# Side-chain swaps in a minibinder against DinB

The starting design was an 82-residue helical minibinder, modelled against the damage-inducible protein DinB from Chloroflexota.

Target sequence: MKPTDTLTTLFSHNLWANLRLLERCVVLSSKQLDATIAGTYGSIRDTLQHIVTGEQLYFSLISTGQRYDRPEDAPPMKLAEMMESLRTTGAGLIEWAPKVQADDTFQDDWDGTLLDVPKTIILTQAINHATEHRAQIMAILTQLGIQPPELDGWTYFAEQER

Starting design: STMTPQEQAESALRRLQRTLRRVVREGNGERPAERFKAAQVRAMLDAVARLVDAGRYREAIALAEDAGRELLILHLFVNYGS

Computed backbone of the complex, before any changes:
């Protein structure tokens, strides 16, 4: 693996981890995809959708400064559609994250008062949000007796060396 | 400001109650993080109301400010994901 900047590495790992988890999940039955445990976001299926939808929002905020909200009446995504969406937003975040400057902001309307929110918080949220929810899915897989994929930085490093 | 402490406390309470209703309506009440934070803010606003009823207006204002900060967190959860 060739050296690169921290943000490119973080978001390249994020895309790899999301796709690796999706690859494991595409072979699950509907019953397994609908499984959940207490203390998690929801089912594996709902949590995967939540990762995808969140990344669509975060990429839009980073690249354009504008929200993108998936319509509430949009049909549920199939897992293959989730993977395709993540390839697009993941590649987008890899390209755009290193371009974010420390003083870049977007504006939030908090009850009639405009807040300047640093884009660096969205970069932070994008990594933490996906990491937390992937861990919840891995816990559900463990409860089902299914070995979760390895999604850590060392496995990522080793796979890039191949 | 020309507002008395009583008017200030009552106005803050009404505004925060209205904002909480709006934020809860915008959110997803099935998510534990949103449900927990919303319940926390409701409890704080109930306490503000009790302070107002007791004539303890400066304490009500201070607690309303704390409730406002917690409500901002809920707003961010709802609008930018958690």
């Amino acid at each position: 693996m060739k050296p690169t900047d921290t943000l490119t590495t973080l978001f390249s790992h994020n895309l790899w981890a999301n796709l690796r988890l999706l690859e494991r999940c595409v072979v699950l039955s509907s019953k397994q995809l609908d499984a959940t445990i207490a203390g998690t976001y929801g089912s594996i299926r709902d949590t995967l959708q939540h990762i995808v939808t969140g990344e669509q929002l975060y990429f839009s905020l980073i690249s354009t400064g504008q929200r993108y909200d998936r319509p509430e009446d949009a049909p549920p995504m199939k897992l293959a559609e989730m993977m395709e969406s993540l390839r697009t937003t993941g590649a987008g975040l890899i390209e755009w994250a290193p371009k974010v400057q420390a003083d870049d902001t977007f504006q939030d309307d908090w009850d009639g008062t405009l807040l300047d929110v640093p884009k660096t918080i969205i970069l932070t949220q994008a990594i933490n949000h996906a990491t937390e929810h992937r861990a919840q899915i891995m816990a559900i897989l463990t409860q089902l007796g299914i070995q979760p994929p390895e999604l850590d930085g060392w496995t990522y490093f080793a796979e890039q060396e191949r | 400001s020309t507002m008395t402490p009583q008017e200030q406390a009552e106005s803050a309470l009404r505004r925060l109650q209205r904002t909480l209703r709006r934020v809860v309506r915008e959110g997803n009440g099935e998510r534990p993080a949103e449900r927990f934070k919303a319940a926390q803010v409701r409890a704080m606003l109930d306490a503000v109301a009790r302070l107002v009823d007791a004539g303890r207006y400066r304490e009500a204002i201070a607690l309303a400010e704390d409730a406002g900060r917690e409500l901002l967190i809920l707003h961010l959860f709802v609008n930018y994901g958690s």

The binder's first and third helices met a strand and loop of the target. Binder Arg15 and Thr19 engaged target Asp111, while Thr19, Leu71, Leu72 and His75 gathered around target Trp110. Binder His75 and Tyr80 hydrogen-bonded to target Asp108, and the backbone of residues 79 to 82 bonded to target Arg67, Tyr58, Gln125 and His133, respectively. Binder Arg31, in a loop, rested on target Tyr41.

All structures and effects here were computed, not measured, with each effect taken from a comparison of predicted interfaces. Every mutant was built on the best design so far, called the baseline, and judged against it.

## Around target Trp110 and Tyr41

In the computational screen, Glu30Lys was predicted to leave binding about unchanged. Neither side chain held a steady contact with the target, which probably explains why this loop position tolerated a charge reversal.

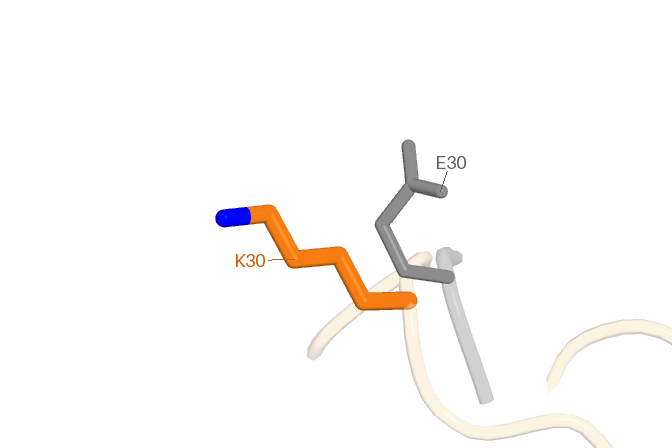
Glu30Lys, with no target residue near enough to draw; close-ups show old side chains in gray, new ones in orange and target residues in blue. Dashes in these pictures mark polar contacts in a single prediction; only those that persist from model to model count as bonds in the text.

Swapped into the baseline together, Arg15Ser, Leu71Phe and Tyr80Phe greatly impaired predicted binding. Ser15 reduced a salt bridge with target Asp111 to a hydrogen bond, and Thr19 stopped packing there, although binder Arg18 gained a bridge. Phe71 still lay against target Trp110. Phe80 kept its packing but lacked the hydroxyl that had bonded to target Asp108. That loss may have mattered, but the three effects could not be separated.

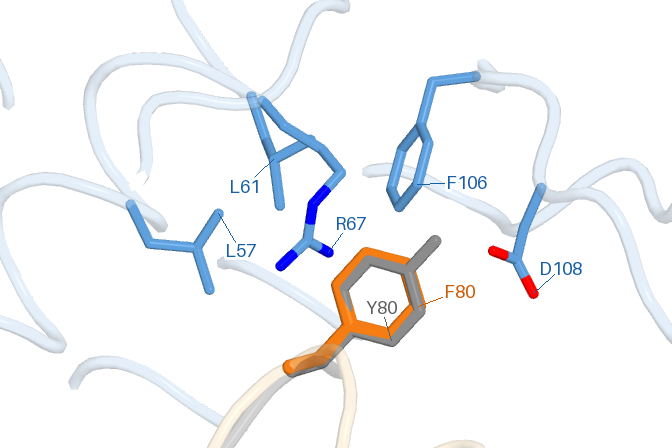
Tyr80Phe beside target Leu57, Leu61, Arg67, Phe106 and Asp108.

For Leu71Met, computed affinity stayed near the baseline. Methionine, flexible and hydrophobic, covered target Trp110 as leucine had. Binder Arg15 lost its bridge to target Asp111 and Thr19 its packing there, with no evident penalty.

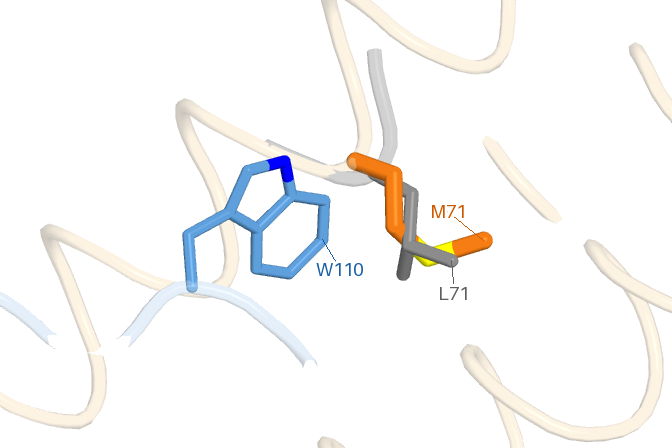
Leu71Met next to target Trp110.

The combination of Arg15Asn, Arg31Trp and Asn79Asp was predicted to make little difference to binding. The larger Trp31 extended its packing from target Tyr41 to Thr40 and His133, and binder Pro32 reached target Gly39. However, Asn15 gave up the Asp111 salt bridge, and Asp79 put a negative charge near target Asp108. Gains and losses may have cancelled.

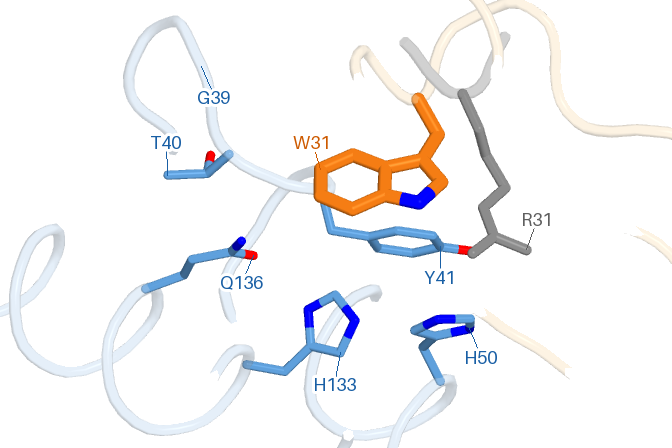
Arg31Trp with target Gly39, Thr40, Tyr41, His50, His133 and Gln136.

Introduced alone, Arg31Asp boosted predicted binding, and this mutant became the baseline. Both the long, positive arginine and the short, negative aspartate packed against target Tyr41, so the contacts did not explain the gain.

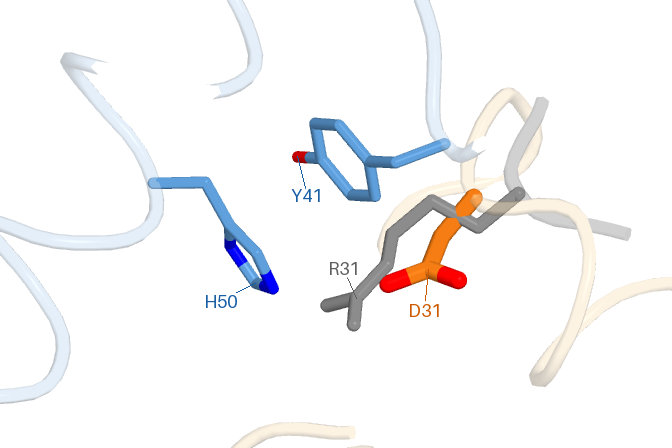
Arg31Asp near target Tyr41 and His50.

## Target Arg67, Asp108 and the flanking contacts

With Arg22Glu, Glu30Lys and Asn79Arg, modelled affinity was roughly retained. Binder Arg22 formed a salt bridge with target Asp111 in the baseline, and glutamate set a like charge there instead. Lys30 lost a faint contact with target Tyr41. Arg79 gained a bridge to target Asp108 but also lay against the positive target Arg67, so attraction and repulsion may have balanced.

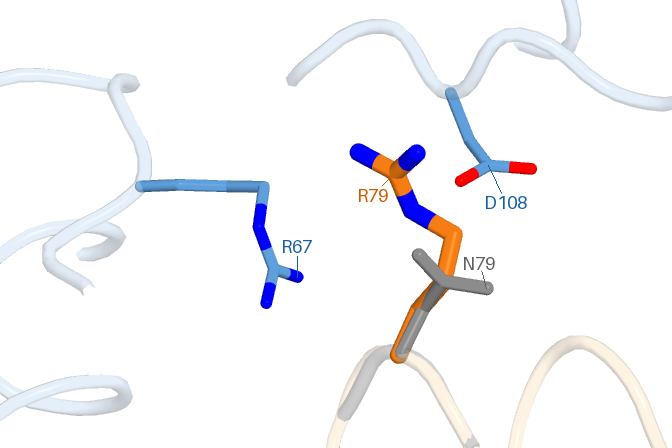
Asn79Arg with target Arg67 and Asp108.

The screen predicted essentially unchanged binding for Asn79His. Position 79 bonded to target Arg67 through its backbone, and histidine preserved that bond while keeping the side chain polar.

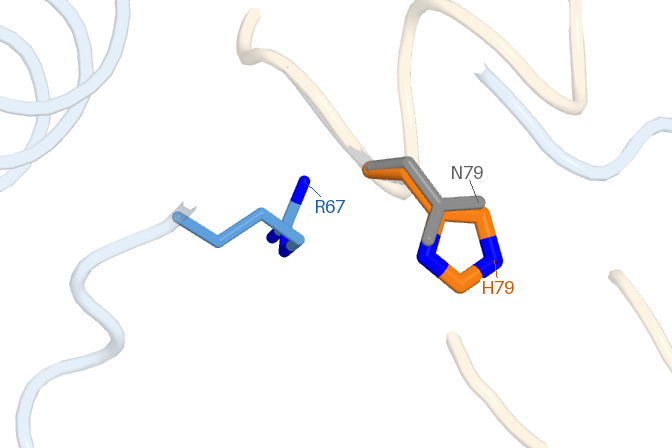
Asn79His beside target Arg67.

Placed in the baseline, Asp31Ser, Pro32Gly and Leu71Gly sharply weakened predicted binding. Ser31 still met target Tyr41, but Gly32 lost the proline's packing there, and Gly71 only grazed target Trp110. Binder Leu20 and Val23 now contacted that tryptophan, while Thr19 lost both its packing on it and its hydrogen bond to target Asp111. Glycine offers no side chain and tends to destabilize helices, so either glycine could have contributed.

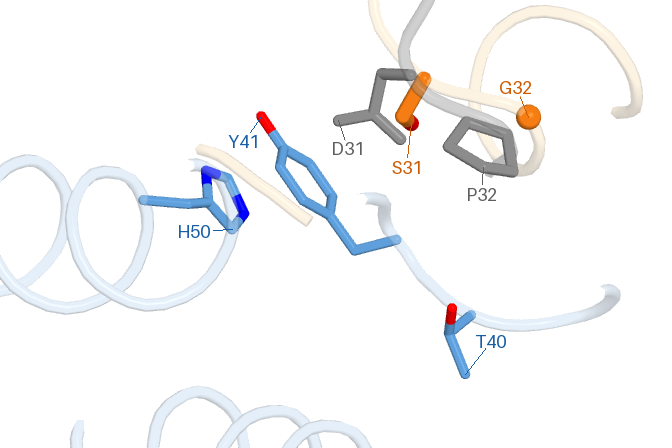
Asp31Ser and Pro32Gly near target Thr40, Tyr41 and His50.

Under His75Ser, computed affinity fell far below the baseline. Histidine had hydrogen-bonded to target Asp108 and packed against both it and Trp110. Serine kept only the tryptophan contact, and binder Thr19 also lost its packing on target Asp111. As a lone swap, this was good evidence for the histidine's importance, probably because its ring could span two residues where serine fell short.

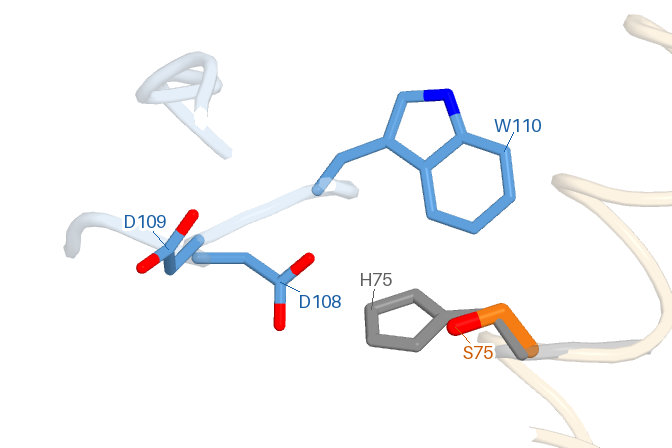
His75Ser facing target Asp108, Asp109 and Trp110.

Asn79Leu was predicted to weaken binding. The backbone bond to target Arg67 survived, and leucine even added packing against that residue. Since histidine had been tolerated, a plausible reading was that a nonpolar side chain suited the charged surroundings of target Arg67 and Asp108 poorly.

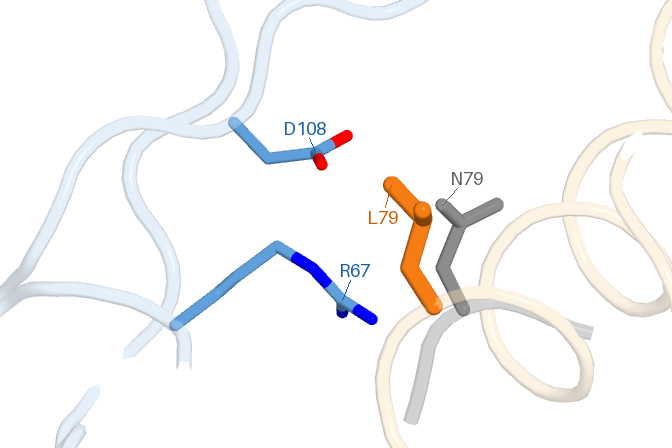
Asn79Leu alongside target Arg67 and Asp108.

Made together, Leu71Ile, Leu76Asp and Asn79Ser severely impaired predicted binding. The mutant could not be placed reliably on the target, so its contacts were unknown. In the baseline, Leu71 had covered target Trp110, Asn79 had bonded to Arg67, and Leu76 had brushed Asp108. An aspartate at 76 might have repelled Asp108, and isoleucine and serine favor helices less than leucine does, but no single cause was established.

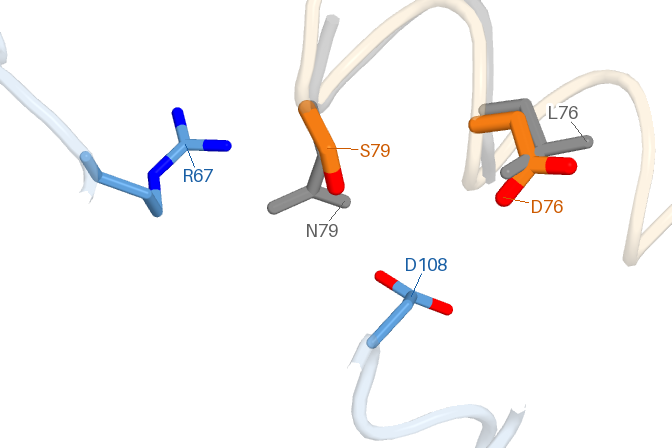
Asn79Ser and Leu76Asp, laid onto the earlier design's pose, with target Arg67 and Asp108.

## Target Asp111 and the binder's C-terminal region

For Thr19Ile, Glu30Lys and Glu70Gln, predicted affinity improved, and all three were carried forward as the new baseline. Ile19 gave up threonine's hydrogen bond to target Asp111 but kept packing on it and Trp110, while binder Arg18 gained a salt bridge to Asp111. Lys30 only skimmed target Tyr41, and position 70 had no steady contact before or after. A more hydrophobic neighbor for the tryptophan may have helped, as may removing two negative charges against an acidic patch, but no swap could be credited alone.

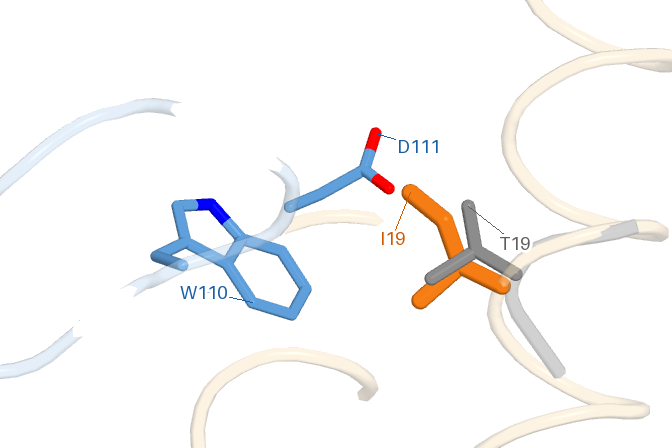
Thr19Ile against target Trp110 and Asp111.

The screen predicted weaker binding for Arg18His, Leu71Met and Asn79Ile. His18 lost the bridge to target Asp111, and Ile79 packed on target Arg67 without the backbone hydrogen bond. Met71 stayed on target Trp110, and binder Tyr80 added packing on target Leu57 and Arg67. Because Leu71Met had been neutral earlier, the two lost polar contacts were the likelier causes.

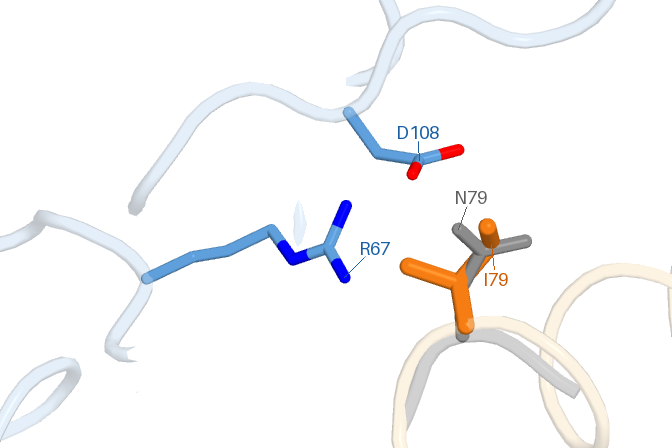
Asn79Ile with target Arg67 and Asp108.

Swapped into the baseline, Arg15Val, Leu72Gln and Ser82Ala scarcely altered predicted binding. Val15 dropped the Asp111 salt bridge, while Gln72 still packed on target Trp110. Ala82 lost the backbone bond to target His133, keeping only light contacts with it and nearby residues, and binder Tyr80 gained packing on target Leu57. Binder Arg18 and Arg22 may have made a third arginine dispensable.

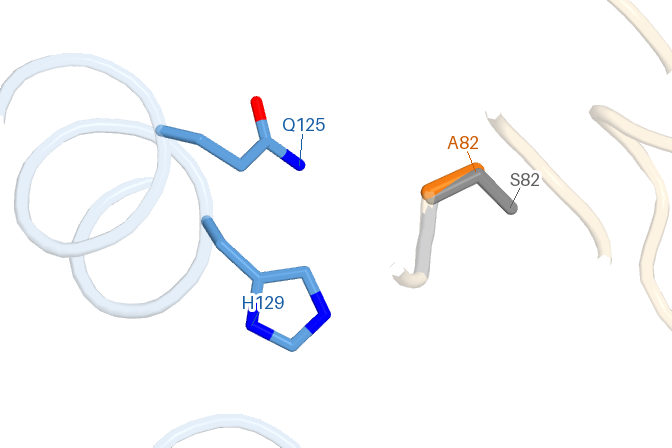
Ser82Ala near target Gln125 and His129.

With Leu72Ala, His75Leu and Tyr80Val, computed affinity dropped steeply, and no dependable bound arrangement emerged. The swaps removed both side chains that had hydrogen-bonded to target Asp108. They also shrank those at 72 and 80, which had covered target Trp110 and the Leu61 and Phe106 patch, respectively. The result agreed with His75Ser, though the blame could not be divided.

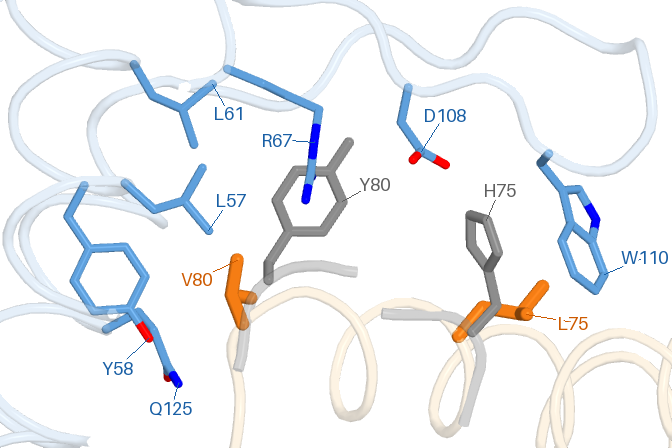
Tyr80Val and His75Leu, laid onto the earlier design's pose, with target residues including Tyr58, Leu61, Asp108 and Trp110.

## The resulting interface

The best design carried Thr19Ile, Glu30Lys, Arg31Asp and Glu70Gln. It was predicted to bind far better than the start, with a confidently modelled interface.

Final design: STMTPQEQAESALRRLQRILRRVVREGNGKDPAERFKAAQVRAMLDAVARLVDAGRYREAIALAEDAGRQLLILHLFVNYGS

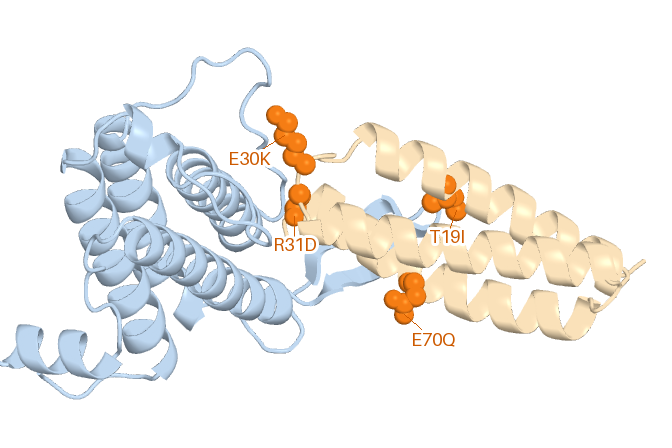
The final complex, with the target in pale blue, the binder in pale orange and side chains that differ from the start as orange spheres.

The predictions favored a binder that both covered target Trp110 and hydrogen-bonded to target Asp108. His75 did both and had the clearest support. Tyr80 supplied a second bond and an aromatic ring for target Leu61 and Phe106, though it was never changed alone. Around Trp110, the favored set was Ile19, leucine or methionine at 71, and Leu72, where glutamine also appeared tolerable.

Target Asp111 was best met by binder arginines at 15, 18 and 22, of which Arg15 seemed replaceable. At target Tyr41, the predictions preferred Asp31 to arginine, with Pro32 packing alongside. Position 79 favored a polar residue such as asparagine or histidine, with its backbone bond to target Arg67 intact.

The clearest things to avoid were a small residue at 75 and a nonpolar one at 79. Glycine at 32 or 71, aspartate at 76 and loss of the Tyr80 hydroxyl were also suspect, but appeared only in combined swaps.